# Mutating a minibinder against a bacterial TIGR04076 family protein

Target, a bacterial TIGR04076 family protein: MEFSEEKVKAISQARGMKPVRVTLVEKIGVCPHEVGDNFLYHHPMFTPQGVCGVAAHSMMPFVQRSADGVPSWEKDNPAIYLIHCPSKKGTIWRIERAE

Starting minibinder and first baseline: MTKEEIKKKVDKSAKFLGFENQDNYYAFAMDIDGAIVQVLIYKDDEEEAYVRVTDENGSHSFIISREEAKDLFDRVLEKQ

Backbone model:
Amino acid sequence: MEFSEEKVKAISQARGMKPVRVTLVEKIGVCPHEVGDNFLYHHPMFTPQGVCGVAAHSMMPFVQRSADGVPSWEKDNPAIYLIHCPSKKGTIWRIERAE
Amino acid sequence: MTKEEIKKKVDKSAKFLGFENQDNYYAFAMDIDGAIVQVLIYKDDEEEAYVRVTDENGSHSFIISREEAKDLFDRVLEKQ
Repeated sequence: MEFSEEKVKAISQARGMKPVRVTLVEKIGVCPHEVGDNFLYHHPMFTPQGVCGVAAHSMMPFVQRSADGVPSWEKDNPAIYLIHCPSKKGTIWRIERAE
Repeated sequence: MTKEEIKKKVDKSAKFLGFENQDNYYAFAMDIDGAIVQVLIYKDDEEEAYVRVTDENGSHSFIISREEAKDLFDRVLEKQ
């Protein structure tokens, strides 16, 4: 059973979505990334290689909302999503449009 | 939002949000009426996939078959 990436790429480009940057800003627990590590979603519907799978899965829908310009629930900073990776004590990632 | 509601609504009001193709899993997400629906499909699991539904009040999870996950994926992409 195959999940086709071709349609996903076409949808991302047709929507004219902006690139999104995710940055590890706090390690509460143990994580293979270091604070300050960041990754650029050139195609916001596609997770870049190298991001920890747990963090990537937790962030995926919020990367998309950020790319669409949907304000976060952070009333004082609605341009930025702060997402907690759920592994044990976890980590916190900042998600924002790159442009 | 329940499995039945998702299956009913995916052709009508779902917006595709993203896709992951990692070494050990596929995943995709969609927005249905303001709720975020994430589907996780382990590549070595031929039977089950895992769904998490999230809104500003919280989240809940349940299991669907891998066949149902593929059906949702194909249907949401077709309607974009």

All structures and binding changes here are computed predictions, not experimental observations.

## 1. K70V

Would K70V strengthen the binder's predicted grip on the target?

Result: No, it is predicted to weaken it. Lys70, on the binder's second helix, lies against target Met1, Glu2 and Phe3. The shorter valine may cover these poorly in this background, but the mutant cannot be placed reliably.

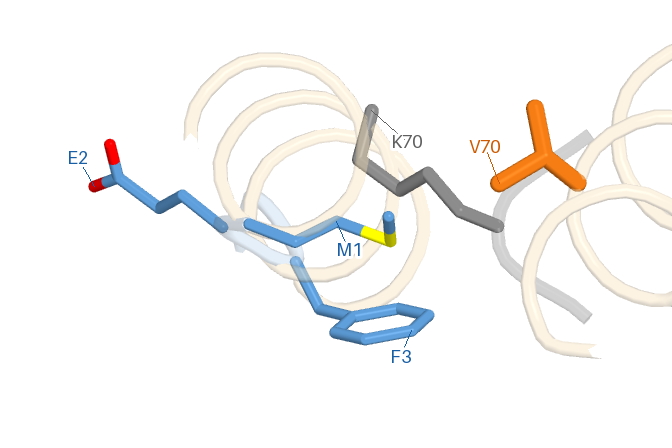
K70V overlaid on the baseline pose by target Met1, Glu2 and Phe3, with the old side chain gray, the new one orange and target residues blue. Dashes in these pictures mark polar contacts in a single prediction; a bond that most other predictions lack is treated as absent in the text.

## 2. K15R+Q22E+Y26P

Determine whether K15R+Q22E+Y26P is predicted to retain, exceed or fall short of the baseline's binding.

Result: It falls short in the prediction. Binder Lys15 forms a salt bridge with target Asp68, Gln22 hardly reaches the target, and Tyr26 rests on target Phe3. Proline could disrupt the second strand, though the mutant's uncertain pose leaves the cause open.

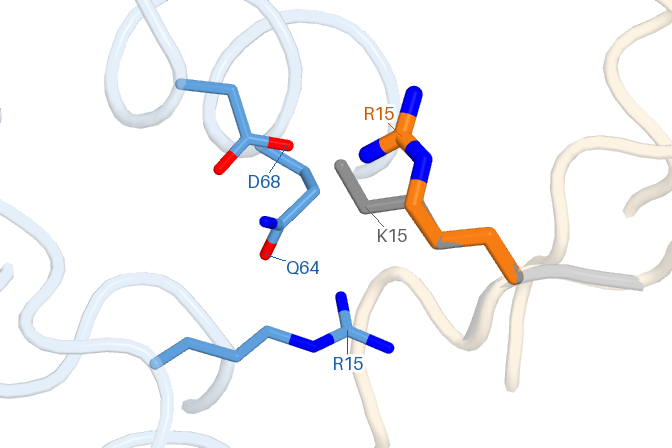
K15R overlaid on the baseline pose near target Arg15, Gln64 and Asp68.

## 3. F73Y

How would you describe the predicted impact of F73Y on binding?

Result: Negligible, most likely. On the binder's second helix, tyrosine keeps phenylalanine's contact with target Phe3 and trades packing on Val8 for a hydrogen bond to the Ser4 backbone. New backbone bonds appear elsewhere, but salt bridges to target Asp68 and Arg65 disappear, perhaps cancelling the gains.

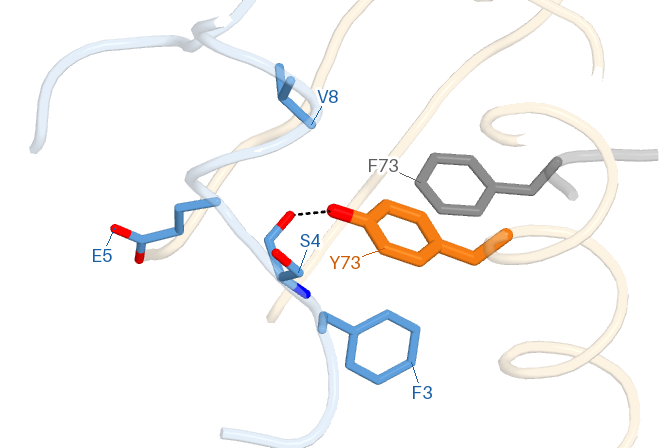
F73Y beside target Phe3, Ser4 and Val8.

## 4. A27T+I41Y+Q80S

Would A27T+I41Y+Q80S tighten the modelled grip?

Result: No, it loosens it. Binder Ala27 grazes target His57, Ile41 packs against target Phe3, and the terminal Gln80 hydrogen-bonds to target Arg15. Bulkier strand residues may crowd the interface, or serine may lack reach; no dependable pose emerges to decide.

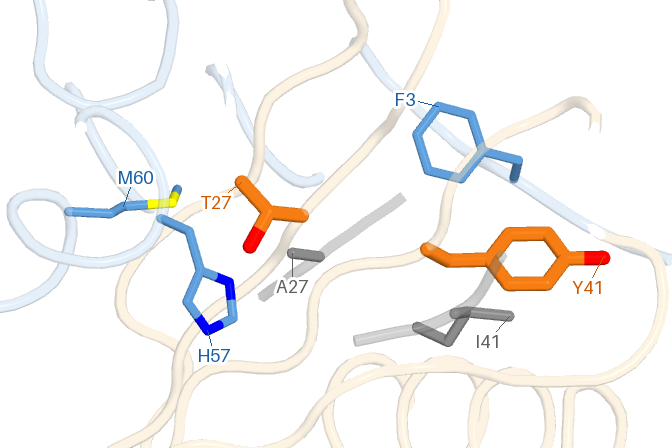
A27T and I41Y near target Phe3, His57 and Met60.

## 5. E20P

Determine whether E20P retains, exceeds or falls short of the baseline's computed binding.

Result: It is computed to fall short. Glu20, on the binder's first strand, lies against target Ala56, His57 and Met60 and hydrogen-bonds to His57. The mutant's placement is uncertain, but proline lacks a backbone NH and probably distorts the strand.

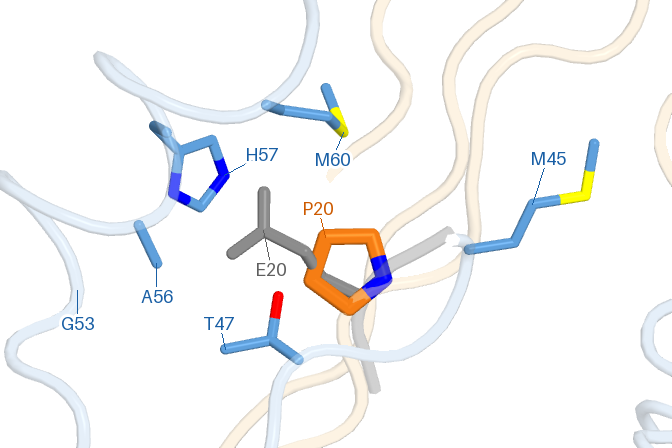
E20P near target Ala56, His57 and Met60.

## 6. F16E+F19L+K70N

What impact is F16E+F19L+K70N expected to have on binding?

Result: Negative, most likely. In the binder's first strand, Phe16 covers target Val8 and Met45, and Phe19 meets target Phe3, Glu5, Val8 and Phe46. Losing both rings plausibly strips away hydrophobic packing, although Lys70 changes too and no reliable complex is found.

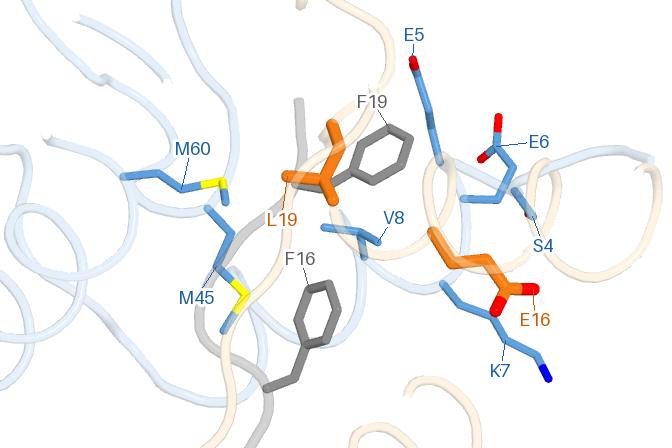
F19L and F16E overlaid on the baseline pose near target Glu5, Val8 and Met45.

## 7. I36Y

Would I36Y strengthen predicted binding?

Result: No, it stays roughly where it was. Ile36, on the binder's third strand, touches target Pro61, Phe62 and Arg65. Tyrosine keeps only Pro61 but hydrogen-bonds to the target's His57 backbone. Polar contacts elsewhere come and go, suggesting a rearrangement without net benefit.

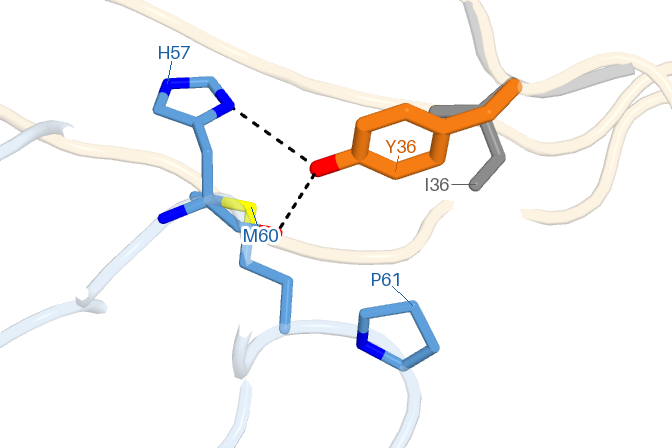
I36Y near target His57, Met60 and Pro61, with the old binder overlaid on the new pose.

## 8. Y25F+I36V+K70V

Determine how Y25F+I36V+K70V compares with the baseline in predicted binding.

Result: It falls short. Phenylalanine lacks the hydroxyl with which binder Tyr25, on the second strand, bonds to the target's Gly53 backbone, and both valines shorten contacting side chains. The pose is unresolved, and K70V alone already scores a loss, so the other mutations need not be responsible.

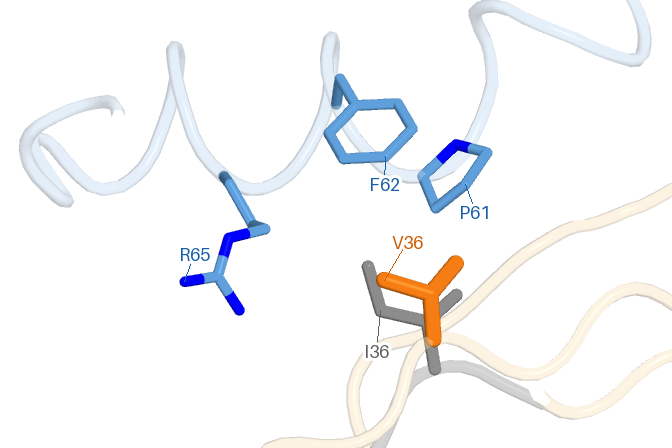
I36V overlaid on the baseline pose by target Pro61, Phe62 and Arg65.

## 9. A27S+K70V+F73Y

How would you describe the computed impact of A27S+K70V+F73Y?

Result: Positive, most likely, and this mutant becomes the baseline. Binder Val70 gives up target Met1 but keeps Glu2 and Phe3. Tyr73 retains target Phe3 and Val8 and bonds to the Ser4 backbone, while Ser27 still only skims the target. Binder Phe28 and Gln38 gain contacts with target Phe3 and His57, respectively. Neither K70V nor F73Y helps alone, so the gain may come from the combination or from serine.

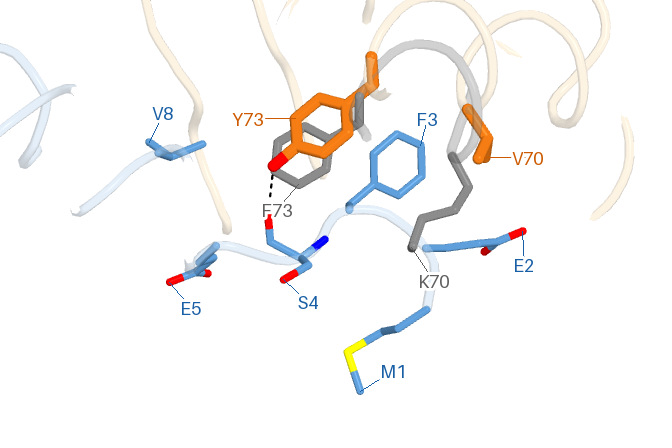
F73Y and K70V around target Glu2, Phe3, Ser4 and Val8.

## 10. F16V+E20A+R52H

Would F16V+E20A+R52H improve the predicted grip?

Result: No, it weakens it sharply. Binder Phe16 sits on target Val8 and Met45, Glu20 now touches only target Met60, and Arg52, on the fourth strand, is peripheral. Shrinking two first-strand residues may leave gaps, though there is no trustworthy pose to check.

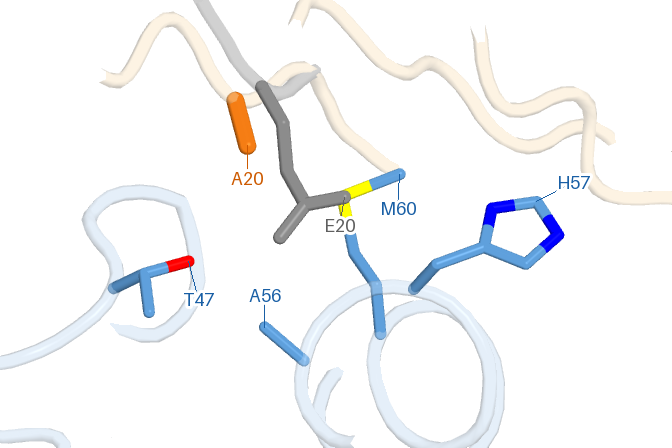
E20A near target Thr47, Ala56, His57 and Met60.

## 11. K15R+E20L+Y25F

Determine whether K15R+E20L+Y25F retains, exceeds or falls short of the baseline's modelled binding.

Result: It is predicted to retain it, and the baseline stands. Binder Leu20 extends glutamate's contact with target Met60 to Thr47, Ala56 and His57. However, binder Arg15 loses lysine's salt bridge to target Asp68, and Phe25 loses tyrosine's hold on target Gly53 and His57. These effects may offset each other.

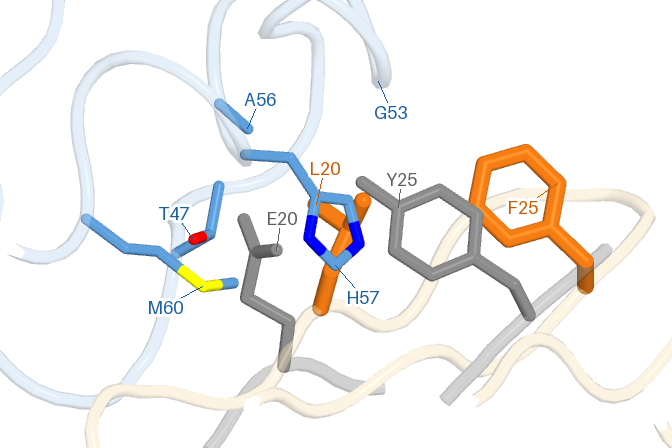
E20L and Y25F near target Thr47, Gly53, Ala56, His57 and Met60.

## 12. G18A+F19A+G34Y

What is the predicted impact of G18A+F19A+G34Y on binding?

Result: Strongly negative, most likely. Binder Phe19 covers target Phe3, Glu5 and Val8, which alanine could hardly do. Gly18 beside it and Gly34 in a loop make little contact, but replacing them could strain the backbone. The mutant has no convincing pose to separate these explanations.

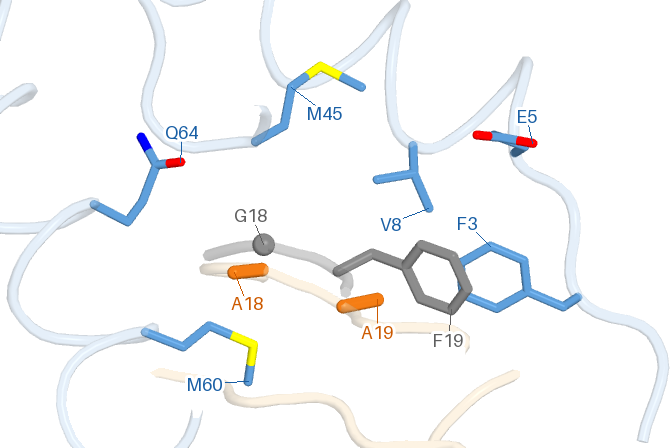
F19A and G18A near target Phe3, Val8, Met45 and Met60.

## 13. E20L

Would E20L strengthen the computed grip?

Result: Yes, it is predicted to, and it joins the baseline. Where glutamate touches only target Met60, leucine also reaches Thr47, Ala56 and His57. A hydrophobic side chain apparently suits this largely nonpolar patch better than a charged one. Binder Leu17 also gains contact with target Met60, and Gln22 bonds to the target's Val51 backbone.

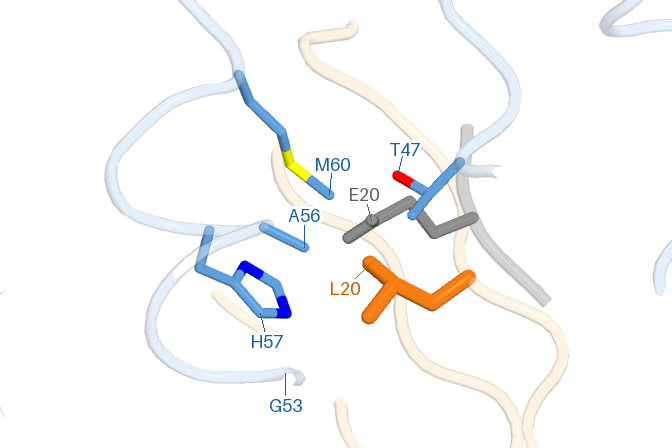
E20L among target Thr47, Ala56, His57 and Met60.

## 14. K15R+Y25F+I36V

Determine where K15R+Y25F+I36V stands against the baseline in predicted binding.

Result: It exceeds it by a wide margin and becomes the baseline. All three positions previously have little steady contact. Now binder Arg15 pairs with target Asp68, despite the like charge of target Arg15 nearby. Phe25 settles on target Gly53 and His57, and Val36 on target Pro61, Phe62 and Arg65. Only I36V separates this mutant from mutant 11, so valine appears decisive in this background, perhaps by letting the sheet sit closer.

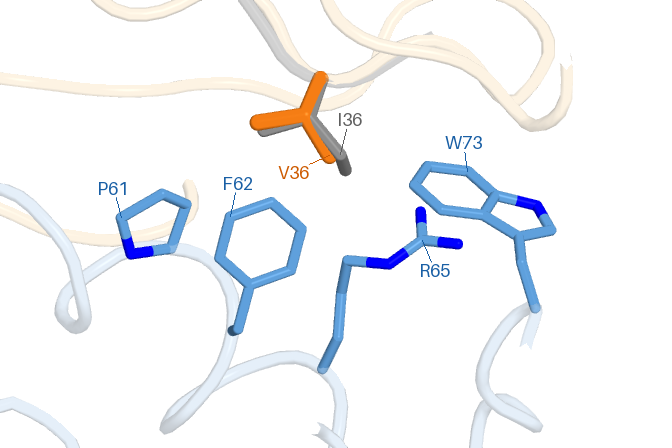
I36V by target Pro61, Phe62 and Arg65, with the old binder overlaid on the new pose.

## 15. L17K+Y73F+E78M

How would you describe the expected impact of L17K+Y73F+E78M on binding?

Result: Very negative, most likely. Binder Leu17 lies against target Pro61, Gln64 and Arg65, where lysine could meet repulsion. The helix mutations remove the groups that bond to the target's Ser4 backbone and pair with its Lys7. Any of these could matter, as the mutant's position is undetermined.

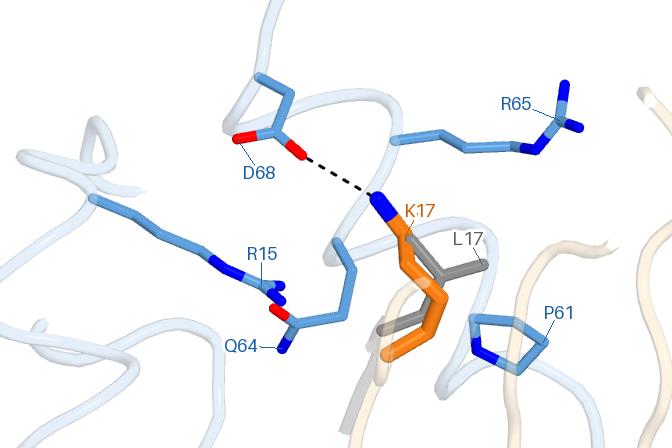
L17K near target Pro61, Gln64 and Arg65.

## 16. G34L+D55P+Q80N

Would G34L+D55P+Q80N tighten predicted binding?

Result: No, it weakens it greatly. Binder Asn80 preserves glutamine's contacts with target Ile11 and Arg15, while positions 34 and 55 lose their faint contact near target Trp73. Binder Leu17 and Val36 stop packing against target Arg65, and Gln38 against His57. Leucine in the loop or proline in the fourth strand may distort the sheet.

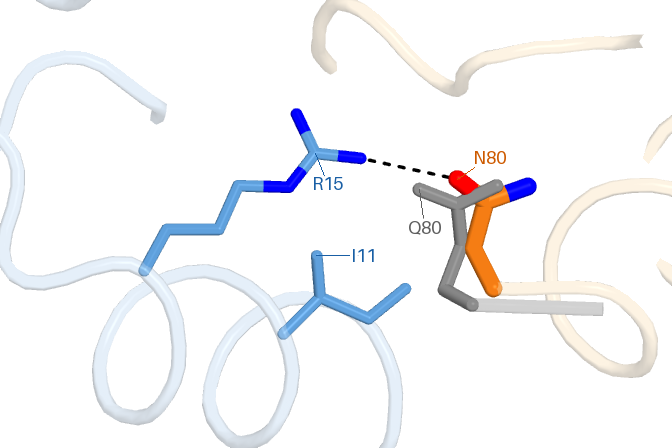
Q80N beside target Ile11 and Arg15.

## 17. Q38I+E56D+L77N

Determine whether Q38I+E56D+L77N retains, exceeds or falls short of the baseline's predicted binding.

Result: It falls far short. Gln38, on the binder's third strand, hydrogen-bonds to the side chain and backbone of target His57, which isoleucine's side chain cannot do. Binder Glu56 touches target Trp73, and Leu77 covers target Lys7 and Val8. Shorter, polar replacements may pack poorly, but no clear pose confirms this.

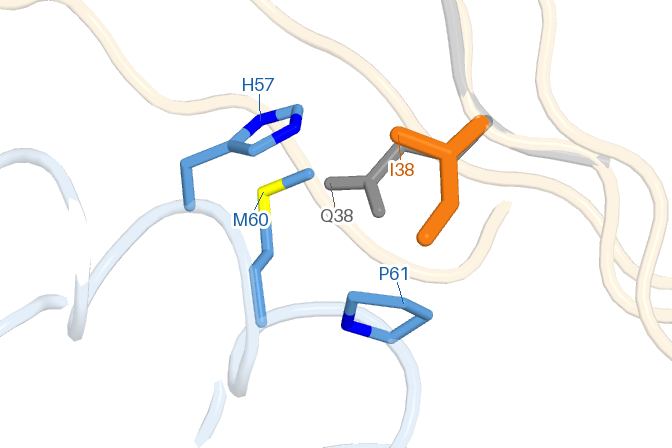
Q38I overlaid on the baseline pose near target His57, Met60 and Pro61.

## 18. S27A+I41V+E56K

What impact is S27A+I41V+E56K computed to have on binding?

Result: Negative, most likely. Binder Ser27 by now hydrogen-bonds to target His57, whereas alanine only brushes it. Val41 and Lys56 keep their predecessors' contacts with target Phe3 and Trp73, but binder Phe25 leaves target Gly53. The missing hydroxyl is a plausible cause, though it is not tested alone.

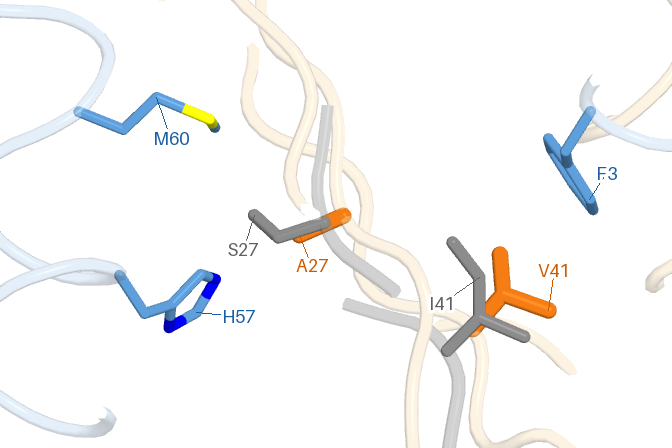
S27A and I41V near target Phe3, His57 and Met60.

## What the predictions favor

The overall best design is mutant 14, which carries K15R+E20L+Y25F+A27S+I36V+K70V+F73Y and is predicted to bind far better than the start, with a confidently modelled interface.

Final sequence: MTKEEIKKKVDKSARFLGFLNQDNFYSFAMDIDGAVVQVLIYKDDEEEAYVRVTDENGSHSFIISREEAVDLYDRVLEKQ

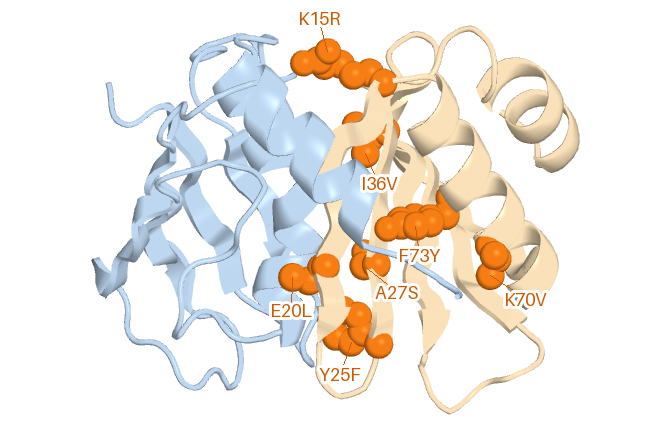
The whole final complex, with the target pale blue, the binder pale orange and side chains that differ from the start as orange spheres.

Around target Phe3, Val8 and Ile11, the predictions favor aromatic and aliphatic cover from binder Phe16, Phe19, Tyr26, Phe28, Ile41, Tyr73 and Leu77. Val70 fits here with Ser27 and Tyr73 present, but not as a lone mutation.

Along the target's Gly53 to Arg65 stretch, they favor leucine at binder position 20 and a compact valine at 36, the two best-isolated gains, alongside Leu17 and Phe25. Polar Ser27 and Gln38 supply hydrogen bonds to target His57. At the edges, binder Arg15, Asp31, Arg66 and Glu78 pair with the opposite charges of target Asp68, Arg65, Glu2 and Lys7, respectively.

The predictions argue against putting proline in the strands, shrinking binder Phe16 or Phe19, enlarging Gly34 and removing the hydrogen-bond partners of target His57, though most of this evidence comes from combined mutations.